The target is the bacterial sulfur carrier protein ThiS.

Target sequence: MISITVNEKPIRIEKNTNVLQLLEKLQTPQNGIAVALNNTIITKDFWKYEILDENDSLLIIQATQGG

Starting antibody Fv, with heavy (HC) and light (LC) chains each numbered sequentially: VH: EVQLVQSGAEVKKPGSSVKVSCKASGGSFSKYAISWVRQAPGQGLEWMGVILPIYDFTNYAQKFQGRVTITADESTSTAYMELSSLRSEDTAVYYCARTQAKNLFTYFGYWGQGTLVTVSS VL: NFMLTQPHSVSESPGKTVTISCTRSSGSIGSGSVQWYQQRPGSAPTTVIYENSKRFSGVPDRFSGSIDSSSNSASLTISGLKTEDEADYYCQSVSIFSASWVFGGGTKLTVL

A model of the two together, with the target as the first chain:
Amino acid sequence: MISITVNEKPIRIEKNTNVLQLLEKLQTPQNGIAVALNNTIITKDFWKYEILDENDSLLIIQATQGG
Amino acid sequence: EVQLVQSGAEVKKPGSSVKVSCKASGGSFSKYAISWVRQAPGQGLEWMGVILPIYDFTNYAQKFQGRVTITADESTSTAYMELSSLRSEDTAVYYCARTQAKNLFTYFGYWGQGTLVTVSS
Amino acid sequence: NFMLTQPHSVSESPGKTVTISCTRSSGSIGSGSVQWYQQRPGSAPTTVIYENSKRFSGVPDRFSGSIDSSSNSASLTISGLKTEDEADYYCQSVSIFSASWVFGGGTKLTVL
């Protein structure tokens, strides 16, 4: 288990979880969001390559949407 | 503690290829990205490409696309960079660098000692 | 892709403050974290600043990093300048669009 923050809230997750797996476990809608990991925006194509590590900071942001 | 040890200096003729190795010790290997960065004499740092072994992900700088191949051997914890069709302007010190954390898009926490490749006729 | 532009050289006297700029040519400076590396002659680079403003372990607090969205740039500031700070400094960021790492051209810091 490792400790990370998601939107500044601490959670514990399994070691070697990637961003895509985390979003699935949190049941976060994958469309219409932006994801930043440690101050770097990670596009959807790369979520599966981003392995989370101890004390990582993940920010999940609702993307601005037009009408 | 992670340590990256690179293969020794090489002297190559134009048109040939070079393959530089980078052996990682201390800790797991396959979950960390390894990049190759070169530095020509008196010049700056130039990123060449990256490998993330666990997902078999590679990507190369456009300048080197078609000439560079980056591979990894998990059983020996060794990454390789092969540069083909060498020219005199490829004379440089070649560094391997590993991320500090398992994140892909992050900073290089560990650097190899560098490998001088000299391309001359 | 984008470029990171640094001054070729900067110089300043011991005890003073120097700022090294790093300007991104396209896309937002804030979209990828900015790192700063120090390189002394004959040595591999070492990390000074990561994630825009965090100091790497063992780096004195007189080194600081920041980003400025209005000028689309990052800055490395070294206060209380010491002769041992004389080195080449490189900024680095990532292109999220092309999955590539980008270094600035480097800045030679001379301490007179």
């Amino acid at each position: 288990m490792i400790s990370i923050t998601v939107n500044e809230k601490p959670i514990r997750i399994e070691k070697n979880t990637n961003v895509l797996q985390l979003l699935e476990k949190l049941q976060t809608p994958q469309n219409g969001i932006a994801v930043a990991l440690n101050n770097t925006i990670i596009t959807k194509d790369f979520w599966k390559y981003e392995i989370l590590d101890e004390n990582d900071s993940l920010l999940i942001i609702q993307a601005t949407q037009g009408g | 503690e992670v340590q990256l040890v690179q293969s020794g200096a090489e002297v190559k003729k134009p048109g040939s290829s070079v393959k530089v190795s980078c052996k990682a010790s201390g800790g797991s290997f396959s979950k960390y990205a390894i990049s190759w960065v070169r530095q020509a004499p008196g010049q700056g740092l130039e990123w060449m490409g990256v490998i993330l072994p666990i997902y078999d992900f590679t990507n190369y700088a456009q300048k080197f696309q078609g000439r560079v191949t980056i591979t990894a051997d998990e059983s020996t914890s060794t990454a390789y960079m092969e540069l083909s069709s060498l020219r005199s302007e490829d004379t440089a010190v070649y560094y391997c660098a590993r991320t500090q954390a398992k994140n892909l898009f992050t900073y290089f926490g560990y650097w190899g000692q560098g490998t001088l490749v000299t391309v001359s006729s | 892709n984008f470029m990171l532009t640094q001054p070729h050289s900067v110089s300043e006297s011991p005890g003073k403050t120097v700022t090294i700029s790093c300007t991104r040519s396209s896309g937002s400076i804030g979209s990828g974290s900015v790192q700063w590396y120090q390189q002394r002659p004959g040595s591999a680079p070492t990390t000074v600043i990561y994630e825009n403003s965090k100091r790497f372990s063992g780096v004195p607090d007189r080194f600081s990093g920041s980003i400025d969205s209005s000028s689309n740039s990052a800055s490395l500031t070294i206060s209380g300048l010491k002769t041992e700070d004389e080195a080449d400094y490189y900024c680095q960021s990532v292109s999220i669009f092309s999955a590539s790492w980008v270094f600035g051209g480097g800045t030679k810091l001379t301490v007179l």

Every structure and outcome here reflects a computational prediction of the interface, not a laboratory measurement.

Round 1 is HC Y55V, in CDR-H2, where the tyrosine hydrogen-bonds to target N18 and rests against target Y49 and I51. What follows for predicted binding is severe impairment. The variant cannot be placed reliably, but valine presumably lacks the reach and the hydroxyl to serve those three residues.

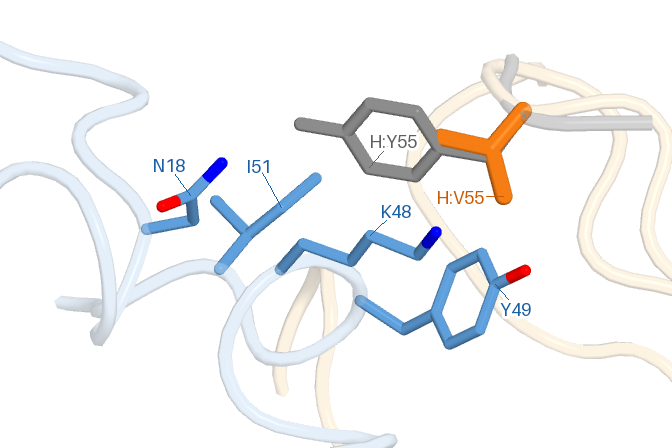
HC Y55V is overlaid on the earlier pose, with the old side chain gray, the new one orange, and target N18, K48, Y49 and I51 blue. These views use one predicted model apiece and draw its polar contacts as dashes; the discussion ignores those that don't recur across predictions.

Round 2 tries HC L104F in CDR-H3, where the leucine's backbone hydrogen-bonds to target E50. With this mutation, binding would probably be badly compromised. No dependable pose emerges, and a backbone contact alone does not explain why the side chain matters.

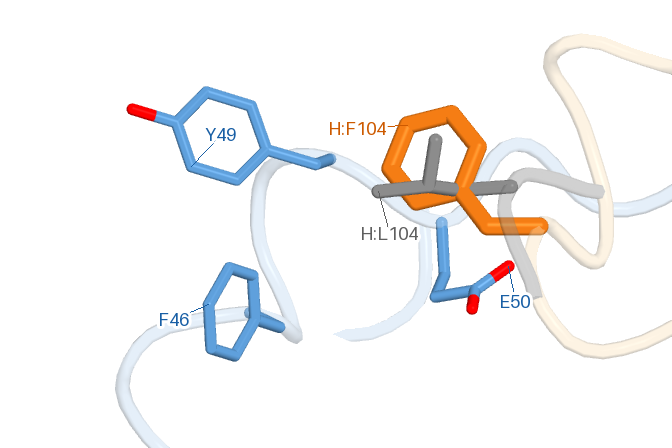
HC L104F is overlaid on the earlier pose beside target F46, Y49 and E50.

In round 3, LC I96L alters a CDR-L3 residue lying against target I41. The mutation weakens predicted binding. The resulting pose is uncertain, but since the two side chains are isomers, the contact likely depends on shape as well as hydrophobicity.

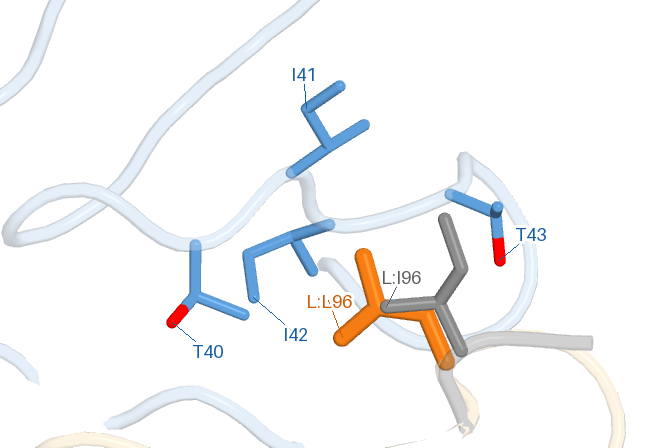
LC I96L is overlaid on the earlier pose beside target T40, I41, I42 and T43.

Round 4, HC Y55I, returns to the tyrosine that touches target N18, Y49 and I51. Following this mutation, the modelled complex is far less stable and has no clear geometry. Isoleucine's extra carbon over valine apparently cannot stand in for a phenol ring.

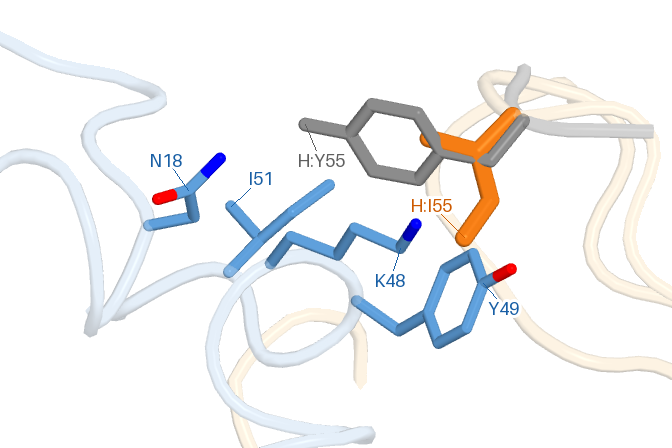
HC Y55I is overlaid on the earlier pose beside target N18, K48, Y49 and I51.

Round 5, HC L104D, puts a carboxylate on the residue whose backbone bonds to target E50. Predicted affinity drops sharply, so the starting design is still the running best. There is no trustworthy pose to inspect, though the aspartate and phenylalanine results together suggest that leucine helps the loop sit properly.

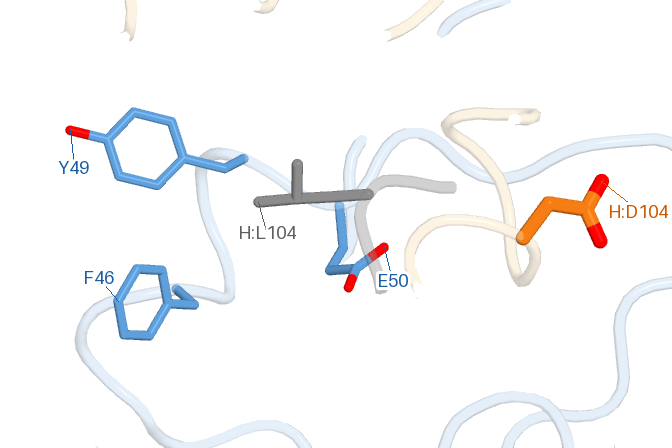
HC L104D is overlaid on the earlier pose beside target F46, Y49 and E50.

Round 6 makes HC K31R in CDR-H1, where the lysine leans on target N16 and I51. The change seems to help predicted binding, and it joins the running best. Arginine touches the same residues, so the contacts leave the gain unexplained, although its flat guanidinium group may cover them more fully.

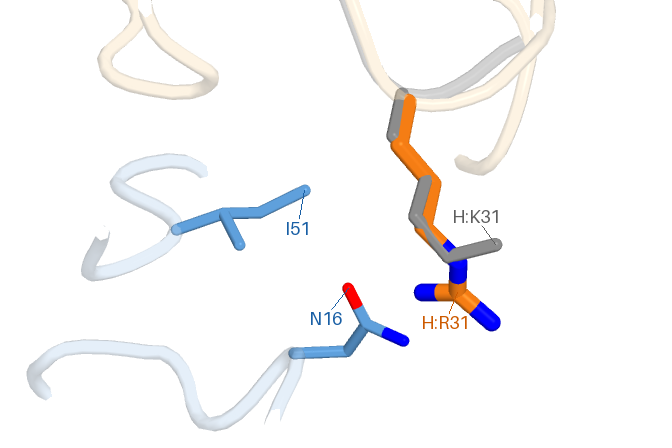
HC K31R is shown with target N16 and I51.

Round 7 applies HC Y55I to this new background, again replacing the partner of target N18, Y49 and I51. The computed result is a large loss against the running best. The pose is again unresolved, and HC R31 seemingly cannot compensate despite sharing target I51 with the tyrosine.

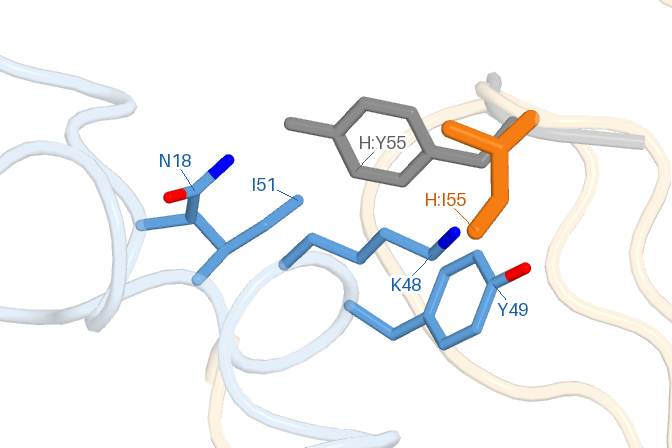
HC Y55I is superimposed on the preceding design's pose near target N18, K48, Y49 and I51.

Round 8 is LC G32A in CDR-L1, where the glycine only grazes target N39 and T40. Binding would be expected to improve, and the mutation is carried forward. Alanine settles against target T40, while HC F105 loses its contact with target I42. The methyl group probably fills a small gap, and it may also stiffen the loop.

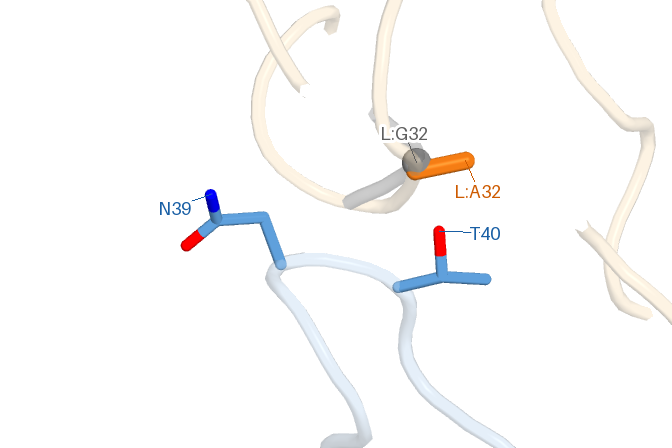
LC G32A is shown with target N39 and T40.

In round 9, HC Y55N puts a small amide in place of the ring that spans target N18, Y49 and I51. This greatly weakens modelled binding and leaves no reliable pose. Asparagine can form hydrogen bonds, but it is probably too short to reach target N18 and offers little nonpolar surface.

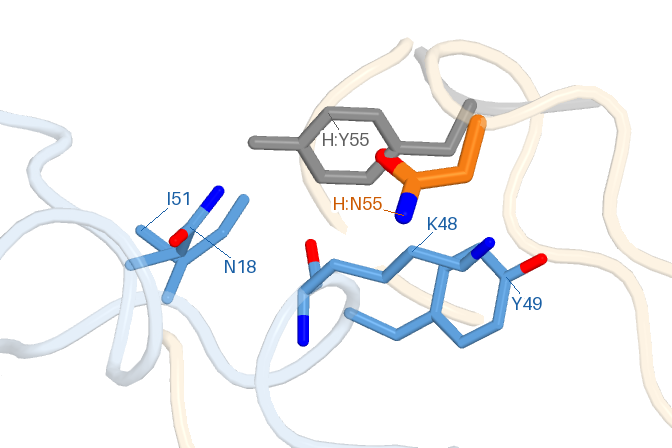
HC Y55N is overlaid on the earlier pose beside target N18, K48, Y49 and I51.

Round 10, HC L52F, enlarges a CDR-H2 leucine that sits against target Y49. Afterward the complex is predicted to be much less stable. Its arrangement is uncertain, but crowding is plausible, since HC Y55 and HC F57 also gather around that target tyrosine.

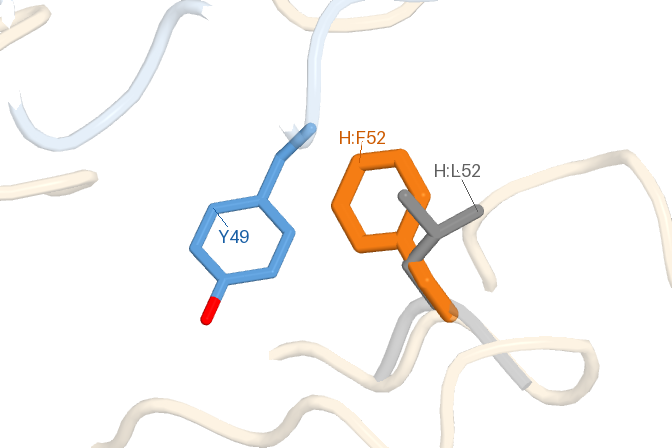
HC L52F is overlaid on the earlier pose beside target Y49.

Round 11, HC Y55W, offers a larger aromatic where tyrosine meets target N18, Y49 and I51. Computed affinity falls steeply, and the running best stands. Tryptophan keeps the contact with target Y49 but loses I51 and the hydrogen bond to N18, while HC F105 regains target I42. Aromaticity alone appears insufficient without tyrosine's shape and hydroxyl.

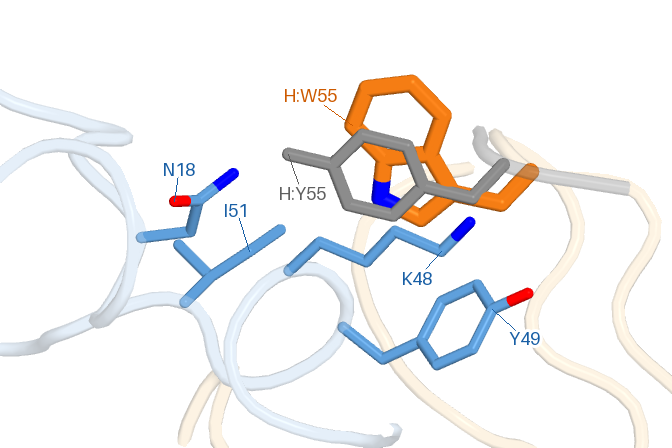
HC Y55W is shown with target N18, K48, Y49 and I51.

Round 12 makes HC A101R in CDR-H3, where the alanine touches target D53. The change appears to help in the model and enters the running best. Arginine forms a salt bridge with target D56 and a hydrogen bond to the backbone of target E54. A long, positively charged side chain likely suits this acidic loop.

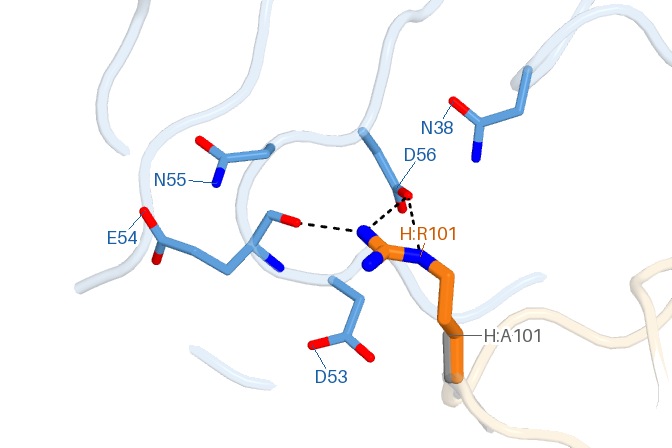
HC A101R is shown with target N38, D53, E54, N55 and D56.

Round 13, LC S28N, changes a CDR-L1 serine that has no persistent contact with the target. There is essentially no net effect on predicted binding, so serine stays. Asparagine finds no lasting partner either, which probably explains the indifference.

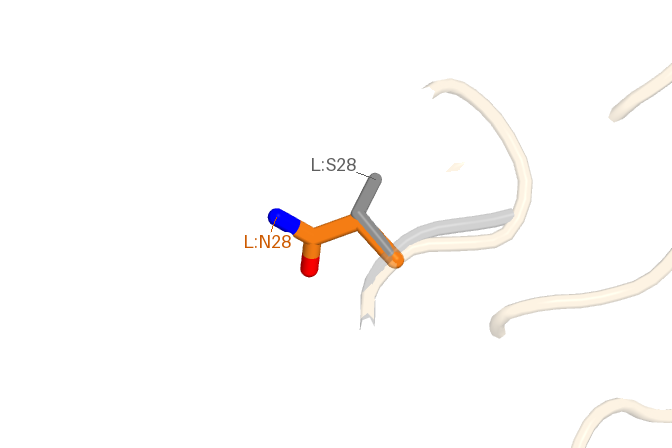
LC S28N is shown with no target residue near enough to draw.

Round 14 is HC F105L in CDR-H3. The phenylalanine bonds to target E50 through its backbone, and its ring meets target F46 and, in some models, I42. Predicted binding would be about the same, and the running best keeps phenylalanine. Leucine holds the backbone bond and touches target I42 but not F46, while HC L104 picks up target Y49, so losses and gains may cancel.

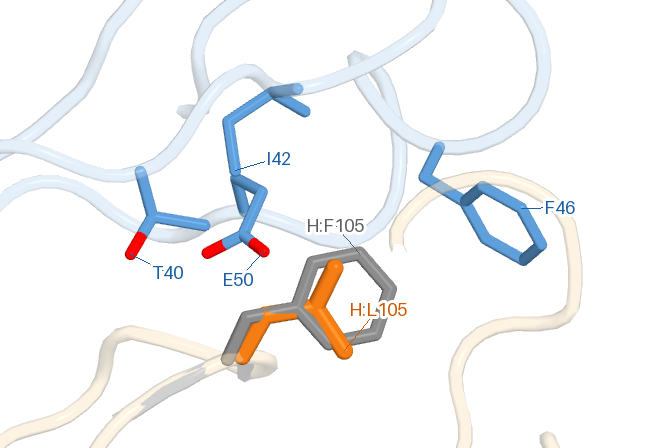
HC F105L is shown with target T40, I42, F46 and E50.

In round 15, HC R101K replaces the arginine that pairs with target D56 and bonds to the backbone of target E54. The mutation leaves computed binding roughly as it is, and arginine is retained. Lysine keeps the salt bridge and trades the backbone bond for contact with target D53, suggesting that the charge matters most.

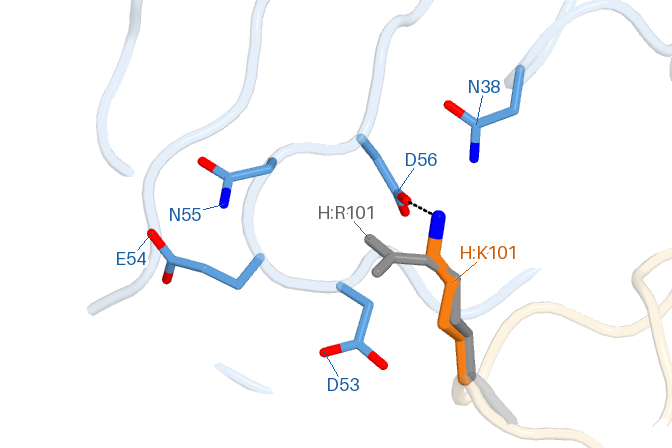
HC R101K is shown with target N38, D53, E54, N55 and D56.

The best design overall is HC K31R + HC A101R + LC G32A, which is predicted to bind far better than the start, with a confidently modelled interface.

Its sequence: VH: EVQLVQSGAEVKKPGSSVKVSCKASGGSFSRYAISWVRQAPGQGLEWMGVILPIYDFTNYAQKFQGRVTITADESTSTAYMELSSLRSEDTAVYYCARTQRKNLFTYFGYWGQGTLVTVSS VL: NFMLTQPHSVSESPGKTVTISCTRSSGSIGSASVQWYQQRPGSAPTTVIYENSKRFSGVPDRFSGSIDSSSNSASLTISGLKTEDEADYYCQSVSIFSASWVFGGGTKLTVL

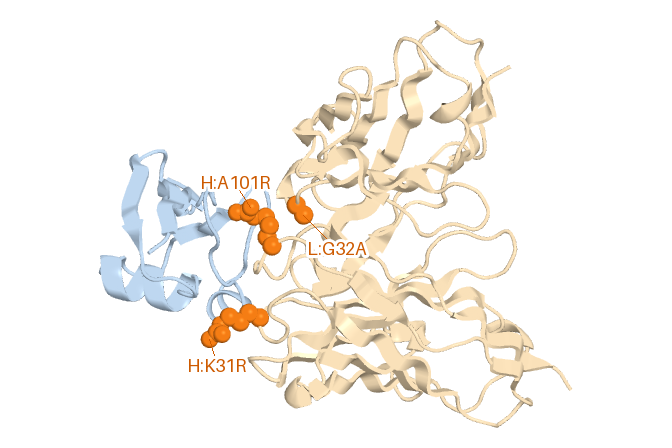
The whole final complex is shown with the target pale blue, the binder pale orange, and the side chains of HC K31R + HC A101R + LC G32A as orange spheres.

The predictions favor a binder that fits closely around target F46, Y49 and I51. That means tyrosine at HC 55, which also reaches target N18, leucine at HC 52, and arginine over lysine at HC 31. In CDR-H3 they favor a positive charge at HC 101 facing target D56, leucine at HC 104, and either phenylalanine or leucine at HC 105. HC K102 and HC N103 add hydrogen bonds, though neither is varied here. Along target T40 and I41, the preference is for alanine at LC 32 and isoleucine at LC 96.

The changes to avoid, on these predictions, are smaller or bulkier replacements for HC Y55, phenylalanine at HC 52 or HC 104, aspartate at HC 104, and leucine at LC 96.